Tuning a minibinder against Elongin-B

An exposed beta-strand edge poses a double chemical problem: a partner must match its backbone hydrogen bonds while fitting side chains against the mixed polar and greasy surface alongside. Elongin-B presents such an edge to a 65-residue minibinder. Every structure and outcome below is a computed prediction, and none has been measured in the laboratory.

Target sequence: MDVFLMIRRKKLTIFTDAKDTTTVLELKKIIEGILKIPPQDQQLFNKDNTIMEDDRMLQDYGLTSATAKAQSPATVGLAVRESVDTFEHLELTPYSAPPDLPDVMKSQEANGQEQSS

Starting binder: PPKYAVVEEDPENKIINIYWYLSLSKDMLEFIYKLYKIKEIYFEGRKGIAYAENGYRVDLVILEQ

Computed backbone of the complex, before any changes:
């Protein structure tokens, strides 16, 4: 089953697809083809900032066709090695766009009591 | 053929660089447009220019493979 991803590092985002059975190592090899960074110099992060292990599949991290859609791709964080012992820090917030508020929140600011009735 | 797009933000110059393959799904391309608030793109061949709502220039290159 296809899964659709945003792979995010600092000011760079890769939009691509994979399979729910794709391993984390295989995803790092796809990234290597795009960014020319070898897999051993990559850390990938699940949406809860958990480091993704090479021998696991994307579906093991909840990346499925139901959660990672083309119209709503799932985010995977990317940190790159800076030294033998150190990877760059994955910035906690925000990865990409400014924080979004629900449309209801925007409307409620103006006339929430009136709309709630 | 490859199915990816790369977006690089350059806030120092207020430019968004987008490199994409046409085989990327239409729904993902629409998501990219919404995410970066891109309105209209004018292409000349494989190069396109647009503006985002925040005033950034968007430079696009369609990759072939």
């Amino acid at each position: 089953m296809d899964v659709f991803l945003m792979i995010r590092r600092k000011k760079l985002t890769i939009f691509t697809d994979a399979k729910d059975t794709t391993t984390v190592l295989e995803l790092k090899k796809i990234i290597e083809g795009i960014l020319k960074i070898p897999p051993q110099d990559q850390q990938l992060f699940n949406k809860d900032n958990t480091i993704m292990e090479d021998d696991r599949m994307l579906q093991d991290y909840g990346l499925t066709s139901a959660t990672a859609k083309a119209q709503s791709p799932a985010t995977v964080g990317l940190a790159v090695r800076e030294s033998v012992d150190t990877f760059e820090h994955l910035e906690l917030t925000p990865y990409s766009a400014p924080p979004d508020l629900p449309d209801v929140m925007k409307s409620q600011e103006a006339n929430g009591q009136e709309q709630s009735s | 053929p490859p199915k990816y797009a790369v977006v690089e933000e350059d806030p120092e110059n207020k430019i968004i660089n987008i490199y994409w393959y046409l085989s990327l799904s239409k729904d993902m391309l629409e998501f990219i447009y919404k995410l970066y608030k891109i309105k209209e793109i004018y292409f000349e061949g494989r190069k396109g220019i647009a503006y985002a709502e925040n005033g950034y220039r968007v430079d696009l290159v369609i990759l072939e493979q």

Residues belong to the binder unless marked as the target's. In the binder's first strand, A5, V7 and E9 pair backbone to backbone with target F15, T13 and K11, respectively. A helix lies alongside, setting M28, F31, I32, L35 and Y36 against target F15. Each variant is built on and compared with the template, the best design so far, and only an improvement replaces it.

A5L/F31M changes A5, paired with target F15, and F31, which contacts target M6, F15, Q71, S72 and P73. The model suggests that affinity ends up far lower. L5 adds packing against target F15, but M31 retains only target F15 and P73. A flexible chain may cover this patch less well than a broad ring, though the leucine could share the blame.

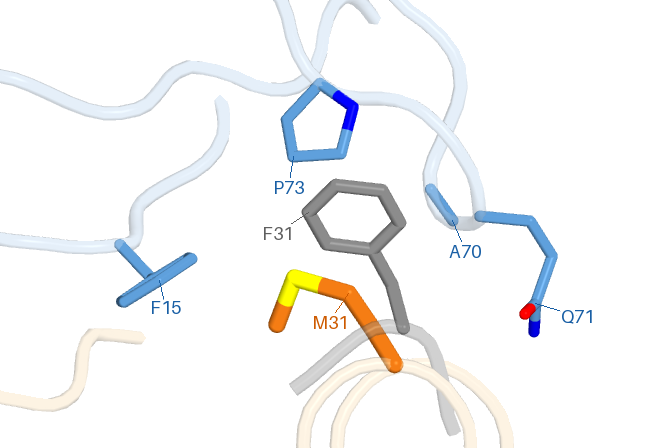
F31M near target F15 and P73, with the old binder overlaid on the new pose, the old side chain gray, the new orange and the target's residues blue. These views use one predicted model apiece and draw its polar contacts as dashes; the description keeps to bonds found in a majority of the models.

S25D/E44D alters a loop serine that grazes target A70 and a strand glutamate outside the interface. The pair is predicted to benefit binding and enters the template. D25 now rests against target F4, while E9 stops packing on target K11. The new contact may steady the loop before the helix, but neither substitution is tested alone.

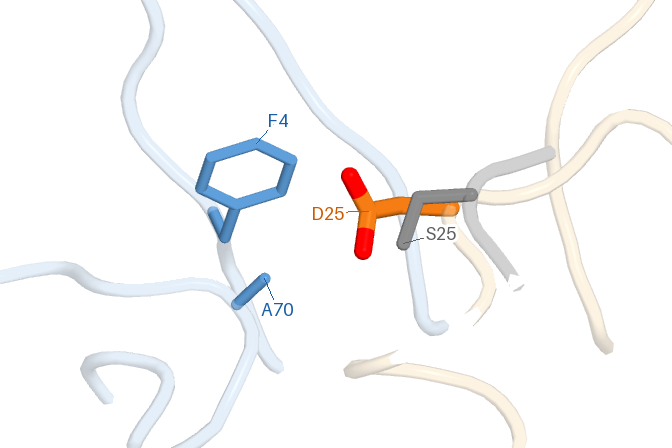
S25D beside target F4 and A70.

A5I/L24Y/M28F/Y56P replaces A5 at target F15, L24 at the fringe of target F15 and T16, the noncontacting Y56, and M28, which spans target F4, F15, T16, A70 and P73. This variant is a much weaker binder in the model, with no reliable placement. Crowding around target F15 or a strand disrupted by proline could be responsible.

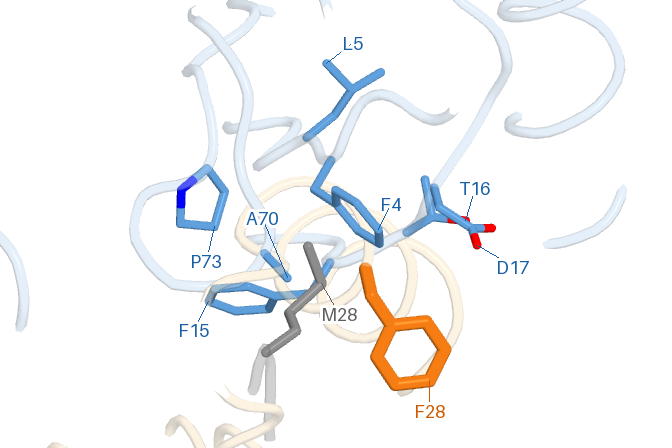
M28F overlaid on the template's pose, near target F4, F15 and P73.

L24V/M28D shortens the peripheral loop leucine and puts a charge in place of the methionine lying against target F4 and F15. Predicted affinity falls steeply. Neither new residue holds a contact, and D25 and D27 lose target F4 and A70. A short carboxylate, costly to strip of water, probably suits this largely nonpolar patch poorly.

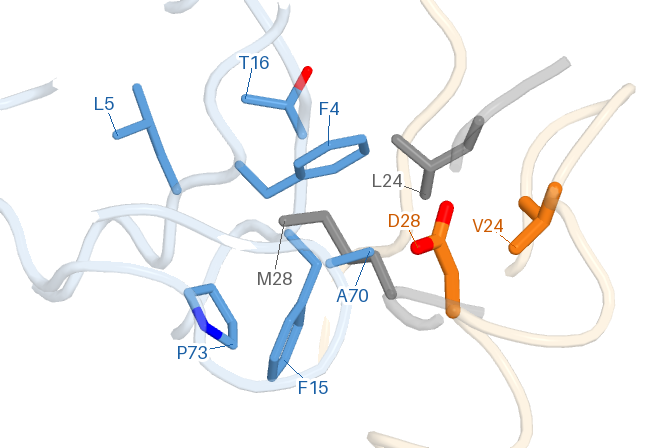
M28D and L24V with target F4, F15 and T16.

K3R/D25A/D27E/A52L changes K3, whose backbone bonds to target T16, D25 and D27, which touch target F4 and A70, and the noncontacting A52. The set is expected to be neutral for binding and is not kept. R3 adds a salt bridge to target D17 and L52 reaches target P98, but A25 only skims the surface, and L35 and Y36 leave target F15. Gains and losses may cancel.

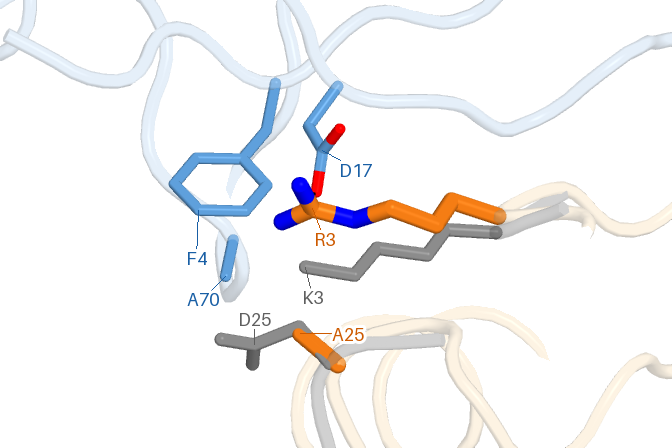
K3R and D25A with target F4, D17 and A70.

V6I/E9R alters the pairing strand, where V6 touches target L12 and E9 bonds to the backbone of target K11. The result is a far weaker predicted binder that finds no dependable pose. Reversing a charge beside a target lysine may cause repulsion, although the bulkier isoleucine cannot be excluded.

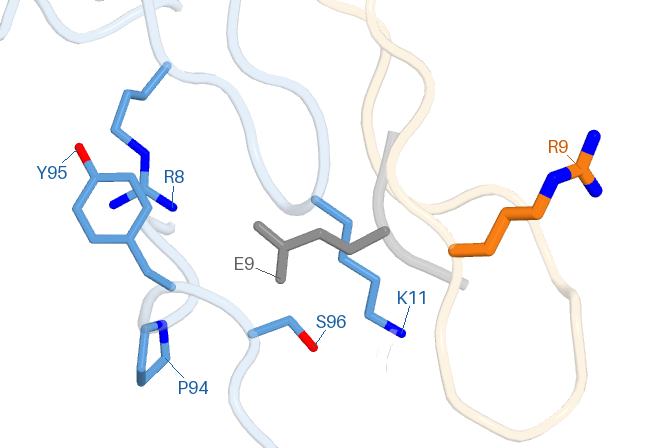
E9R overlaid on the template's pose, near target R8 and K11.

E8W/D25E/I32G/L35Y replaces E8 at target L12, D25 at target F4, and I32 and L35 at target F15. The model puts affinity far below the template's and cannot place the binder with confidence. Glycine removes a hydrophobic side chain and tends to destabilize helices, which is one plausible cause among several.

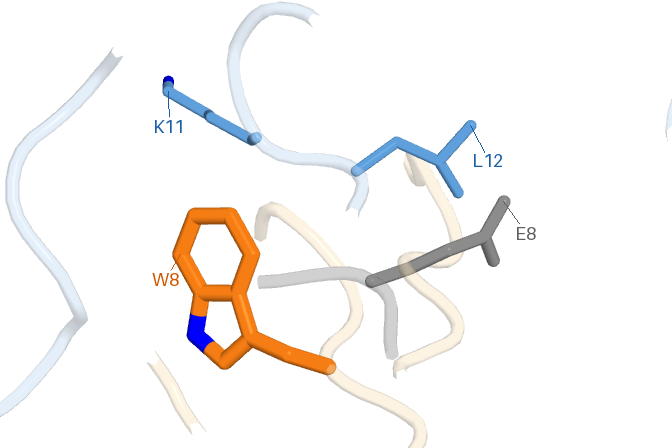
E8W overlaid on the template's pose, beside target K11 and L12.

V7F/Y36F changes a strand residue and a helix residue that both lean on target F15. The pair is computed to be detrimental to binding. F7 packs against target T13, F15 and Y95, F36 merely brushes target Y95, and the binder shifts, losing the contacts of D25 and D27 with target F4 and A70. The larger side chain at position 7 may lever it out of position.

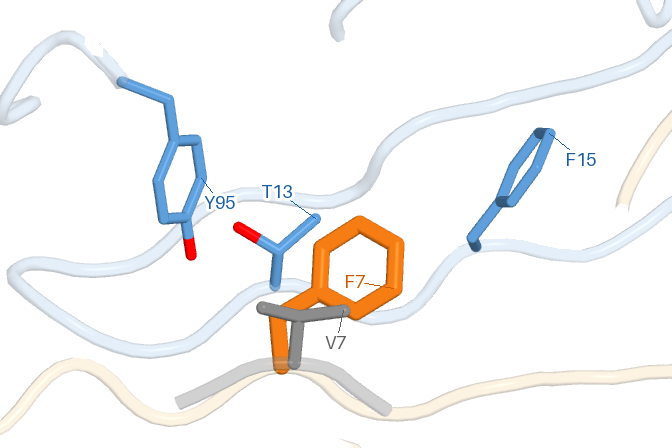
V7F with target T13, F15 and Y95, the old binder overlaid on the new pose.

D27E/Y33F/D59N/L60P lengthens the helix aspartate touching target A70 and changes three residues without lasting target contacts. This variant is modelled as a stronger binder and becomes the template. E27 only grazes target A70 and Q71, while K3 trades its hydrogen bond to target T16 for a salt bridge with target D17. The substituted residues' own contacts do not explain the gain.

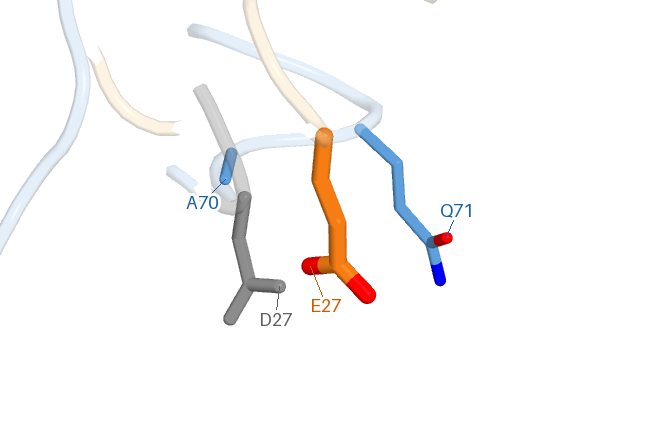
D27E beside target A70 and Q71.

A5I/Y36V enlarges A5, opposite target F15, and shrinks Y36, which now hydrogen-bonds to target T13 and touches target F15 and Y95. The model suggests a large drop in affinity. I5 packs against target F15, but V36 falls out of contact, and M28 loses target A70 and P73. Extra bulk on the strand and lost reach from the helix may both unsettle the packing.

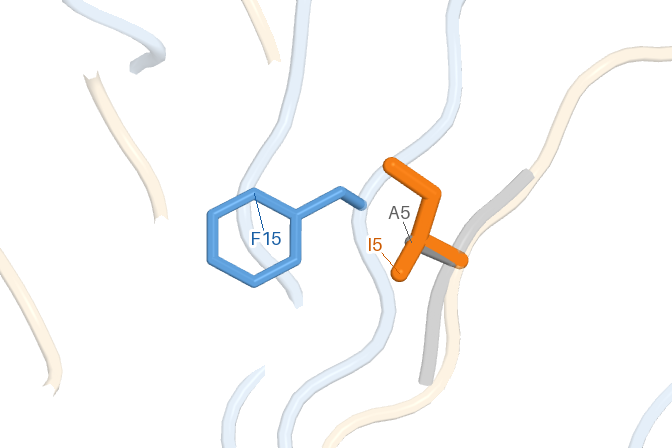
A5I beside target F15.

M28E/E30R/F31L/L35N rewrites the helix, where M28, F31 and L35 surround target F15 and E30 makes no lasting contact. The combination is predicted to be severely detrimental to binding, and no trustworthy pose emerges. Polar groups at 28 and 35, together with the lost ring at 31, probably dismantle the hydrophobic face.

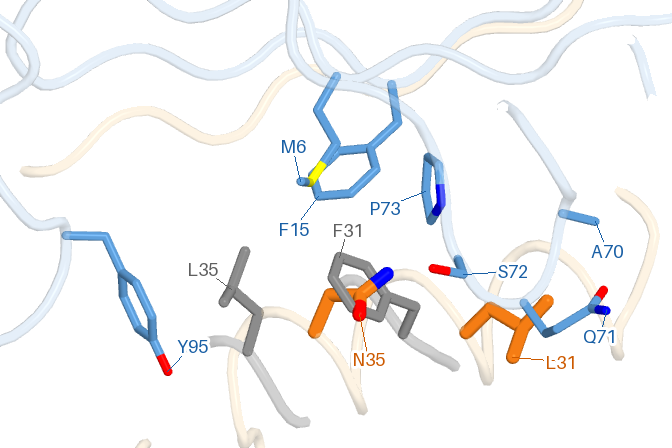
F31L and L35N with target M6, F15, P73 and Y95.

W20Y/K34R makes conservative changes at a strand position and a helix position, neither in regular contact with the target. The variant is about equally effective as a binder in the model, so the template stands. Y20 stays clear and R34 just skims target Q71, consistent with a largely unchanged interface.

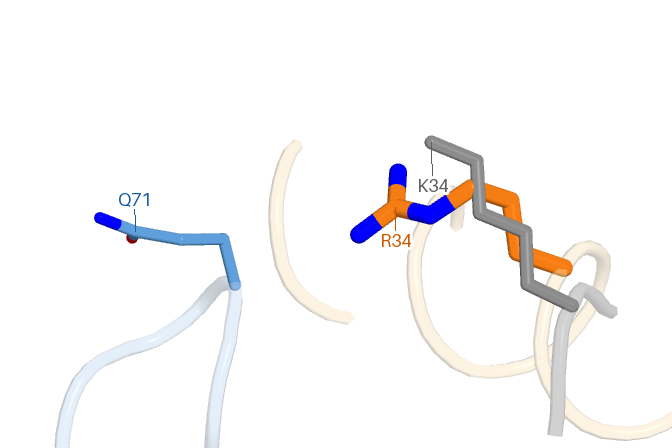
K34R near target Q71.

E30R/A52L likewise changes a helix residue and a strand residue that lack persistent target contacts. The model suggests higher affinity, and both substitutions join the template. Neither new side chain engages the target steadily, but A5 now packs against target F15 and K37 against target A97. The benefit may be indirect, and the contacts leave its cause open.

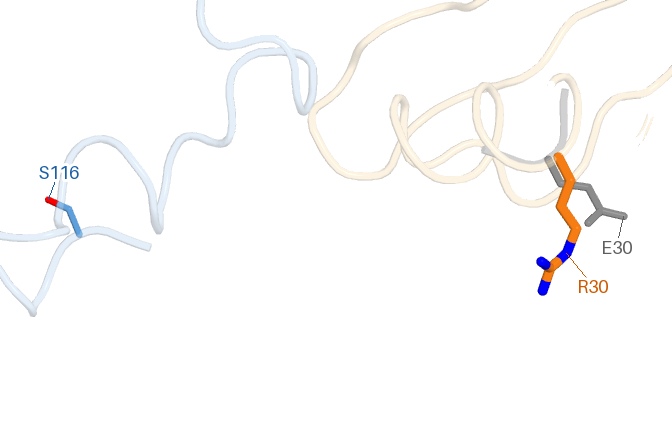
E30R with target S116.

A5F/E9Y/E27F/Y56V puts rings in place of residues touching target F15, K11 and A70, and shrinks the noncontacting Y56. The set is expected to harm binding greatly. Y9 reaches target P99 and D100 and V56 meets target M105, but the binder shifts, separating Y4 from target T16 and V7 from target F15. Outlying contacts apparently cannot make up for a disturbed central fit.

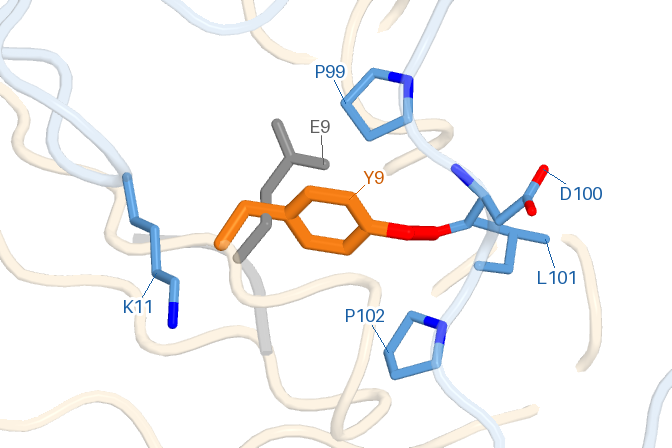
E9Y with target K11, P99 and D100, the old binder overlaid on the new pose.

Y4V/V7H changes Y4, lying across target T16 and I34, and V7, against target F15. This is a much weaker binder by prediction. V4 keeps only target I34, and H7 packs against target T13 and Y95 instead of target F15. Its backbone hydrogen bond survives, suggesting that strand pairing needs the support of side-chain packing.

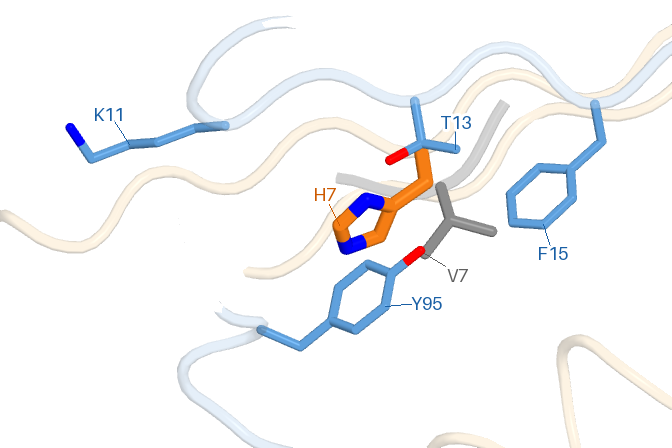
V7H among target T13, F15 and Y95.

V7H/D25Y combines the same substitution beside target F15 with a change to the loop aspartate touching target F4. Computed affinity is far lower, and the binder's placement becomes uncertain. A polar ring at position 7 may be a poor stand-in for compact, greasy valine, though histidine is never tried alone.

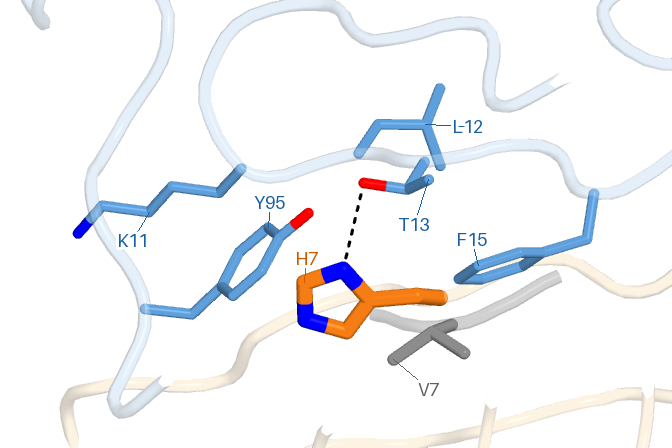
V7H with target L12, T13 and F15.

M28Y/N54I replaces the methionine nestled among target F4, F15 and P73, and a loop asparagine grazing target P98. The pair is predicted to be strongly detrimental to binding. Yet Y28 keeps methionine's contacts and adds hydrogen bonds to the backbone of target L5 and T16, while I54 packs against target P98 and F31 loses only target S72. The contacts do not explain so large a loss; strain from the rigid ring is one possibility.

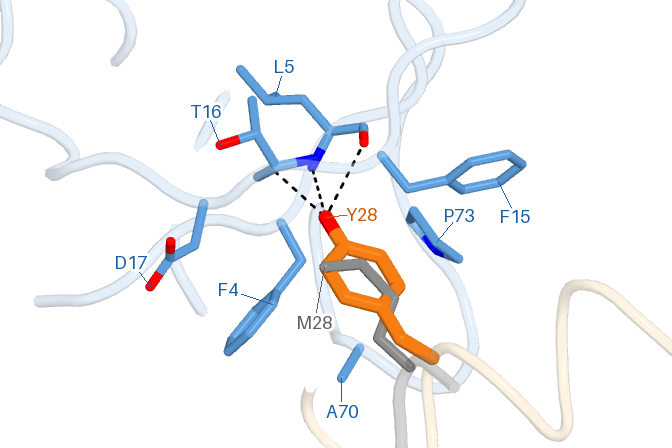
M28Y among target F4, L5, F15 and T16.

A5G/F31E/Y36D/Y56I changes three residues that touch target F15, plus the noncontacting Y56. The variant is a far weaker binder in the model and has no convincing pose. Glycine may loosen the strand, while two carboxylates are probably poor replacements for rings against a nonpolar surface.

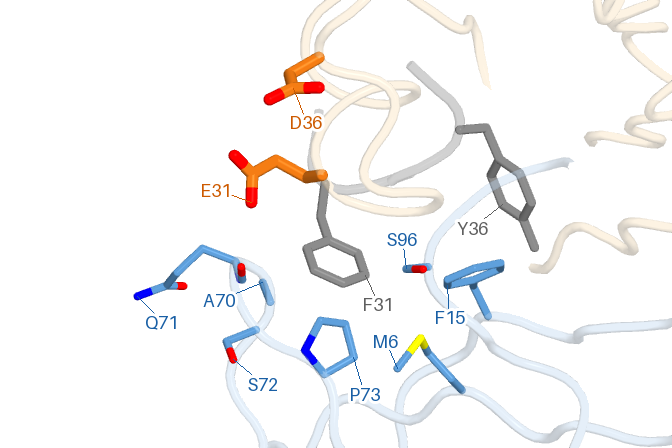
F31E and Y36D overlaid on the template's pose, near target M6, F15 and P73.

Y4F/Y56T removes the hydroxyl from the ring against target T16 and I34, and again alters Y56. The model leaves affinity about where it was, and the template is retained. F4 keeps both contacts and T56 makes none, though A5 stops packing on target F15. The hydroxyl at position 4 appears dispensable.

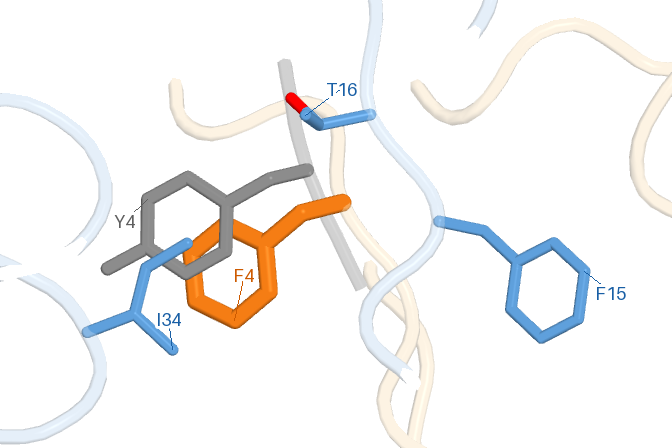
Y4F with target F15, T16 and I34.

The best design overall carries S25D/D27E/E30R/Y33F/E44D/A52L/D59N/L60P. It is predicted to bind far better than the starting design, through a confidently modelled interface that preserves the original strand pairing and hydrophobic core.

Final binder: PPKYAVVEEDPENKIINIYWYLSLDKEMLRFIFKLYKIKEIYFDGRKGIAYLENGYRVNPVILEQ

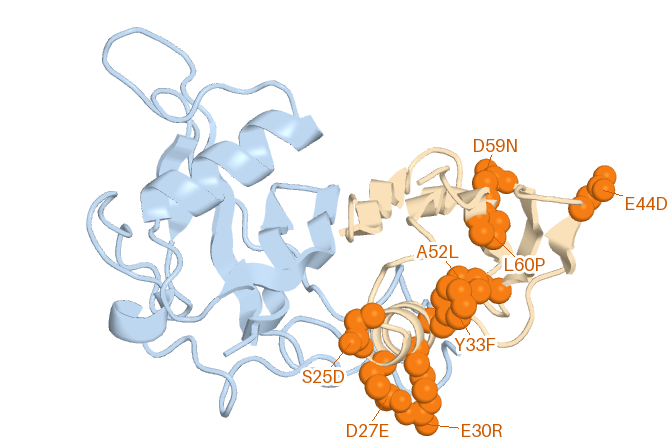
The final complex, with the target pale blue, the binder pale orange and side chains that differ from the start as orange spheres.

The predictions favor a binder whose positions 5, 7 and 9 pair with the target's strand edge while a hydrophobic helix covers target F15. On the strand, they favor an aromatic ring at 4, small alanine at 5 and compact valine at 7. On the helix, they favor flexible methionine at 28, phenylalanine at 31, aliphatic side chains at 32 and 35, and tyrosine at 36. Around the rim, D25 and E27 touch target F4 and A70, and K3 and K37 form salt bridges with target D17 and D100.

Because substitutions always come in groups, these preferences are inferences. The predicted gains arise from changes at the rim or away from the interface. The changes to avoid are extra bulk at 5 or 7, charge or lost coverage on the helix's hydrophobic face, and a ring at 28, even when they bring new contacts.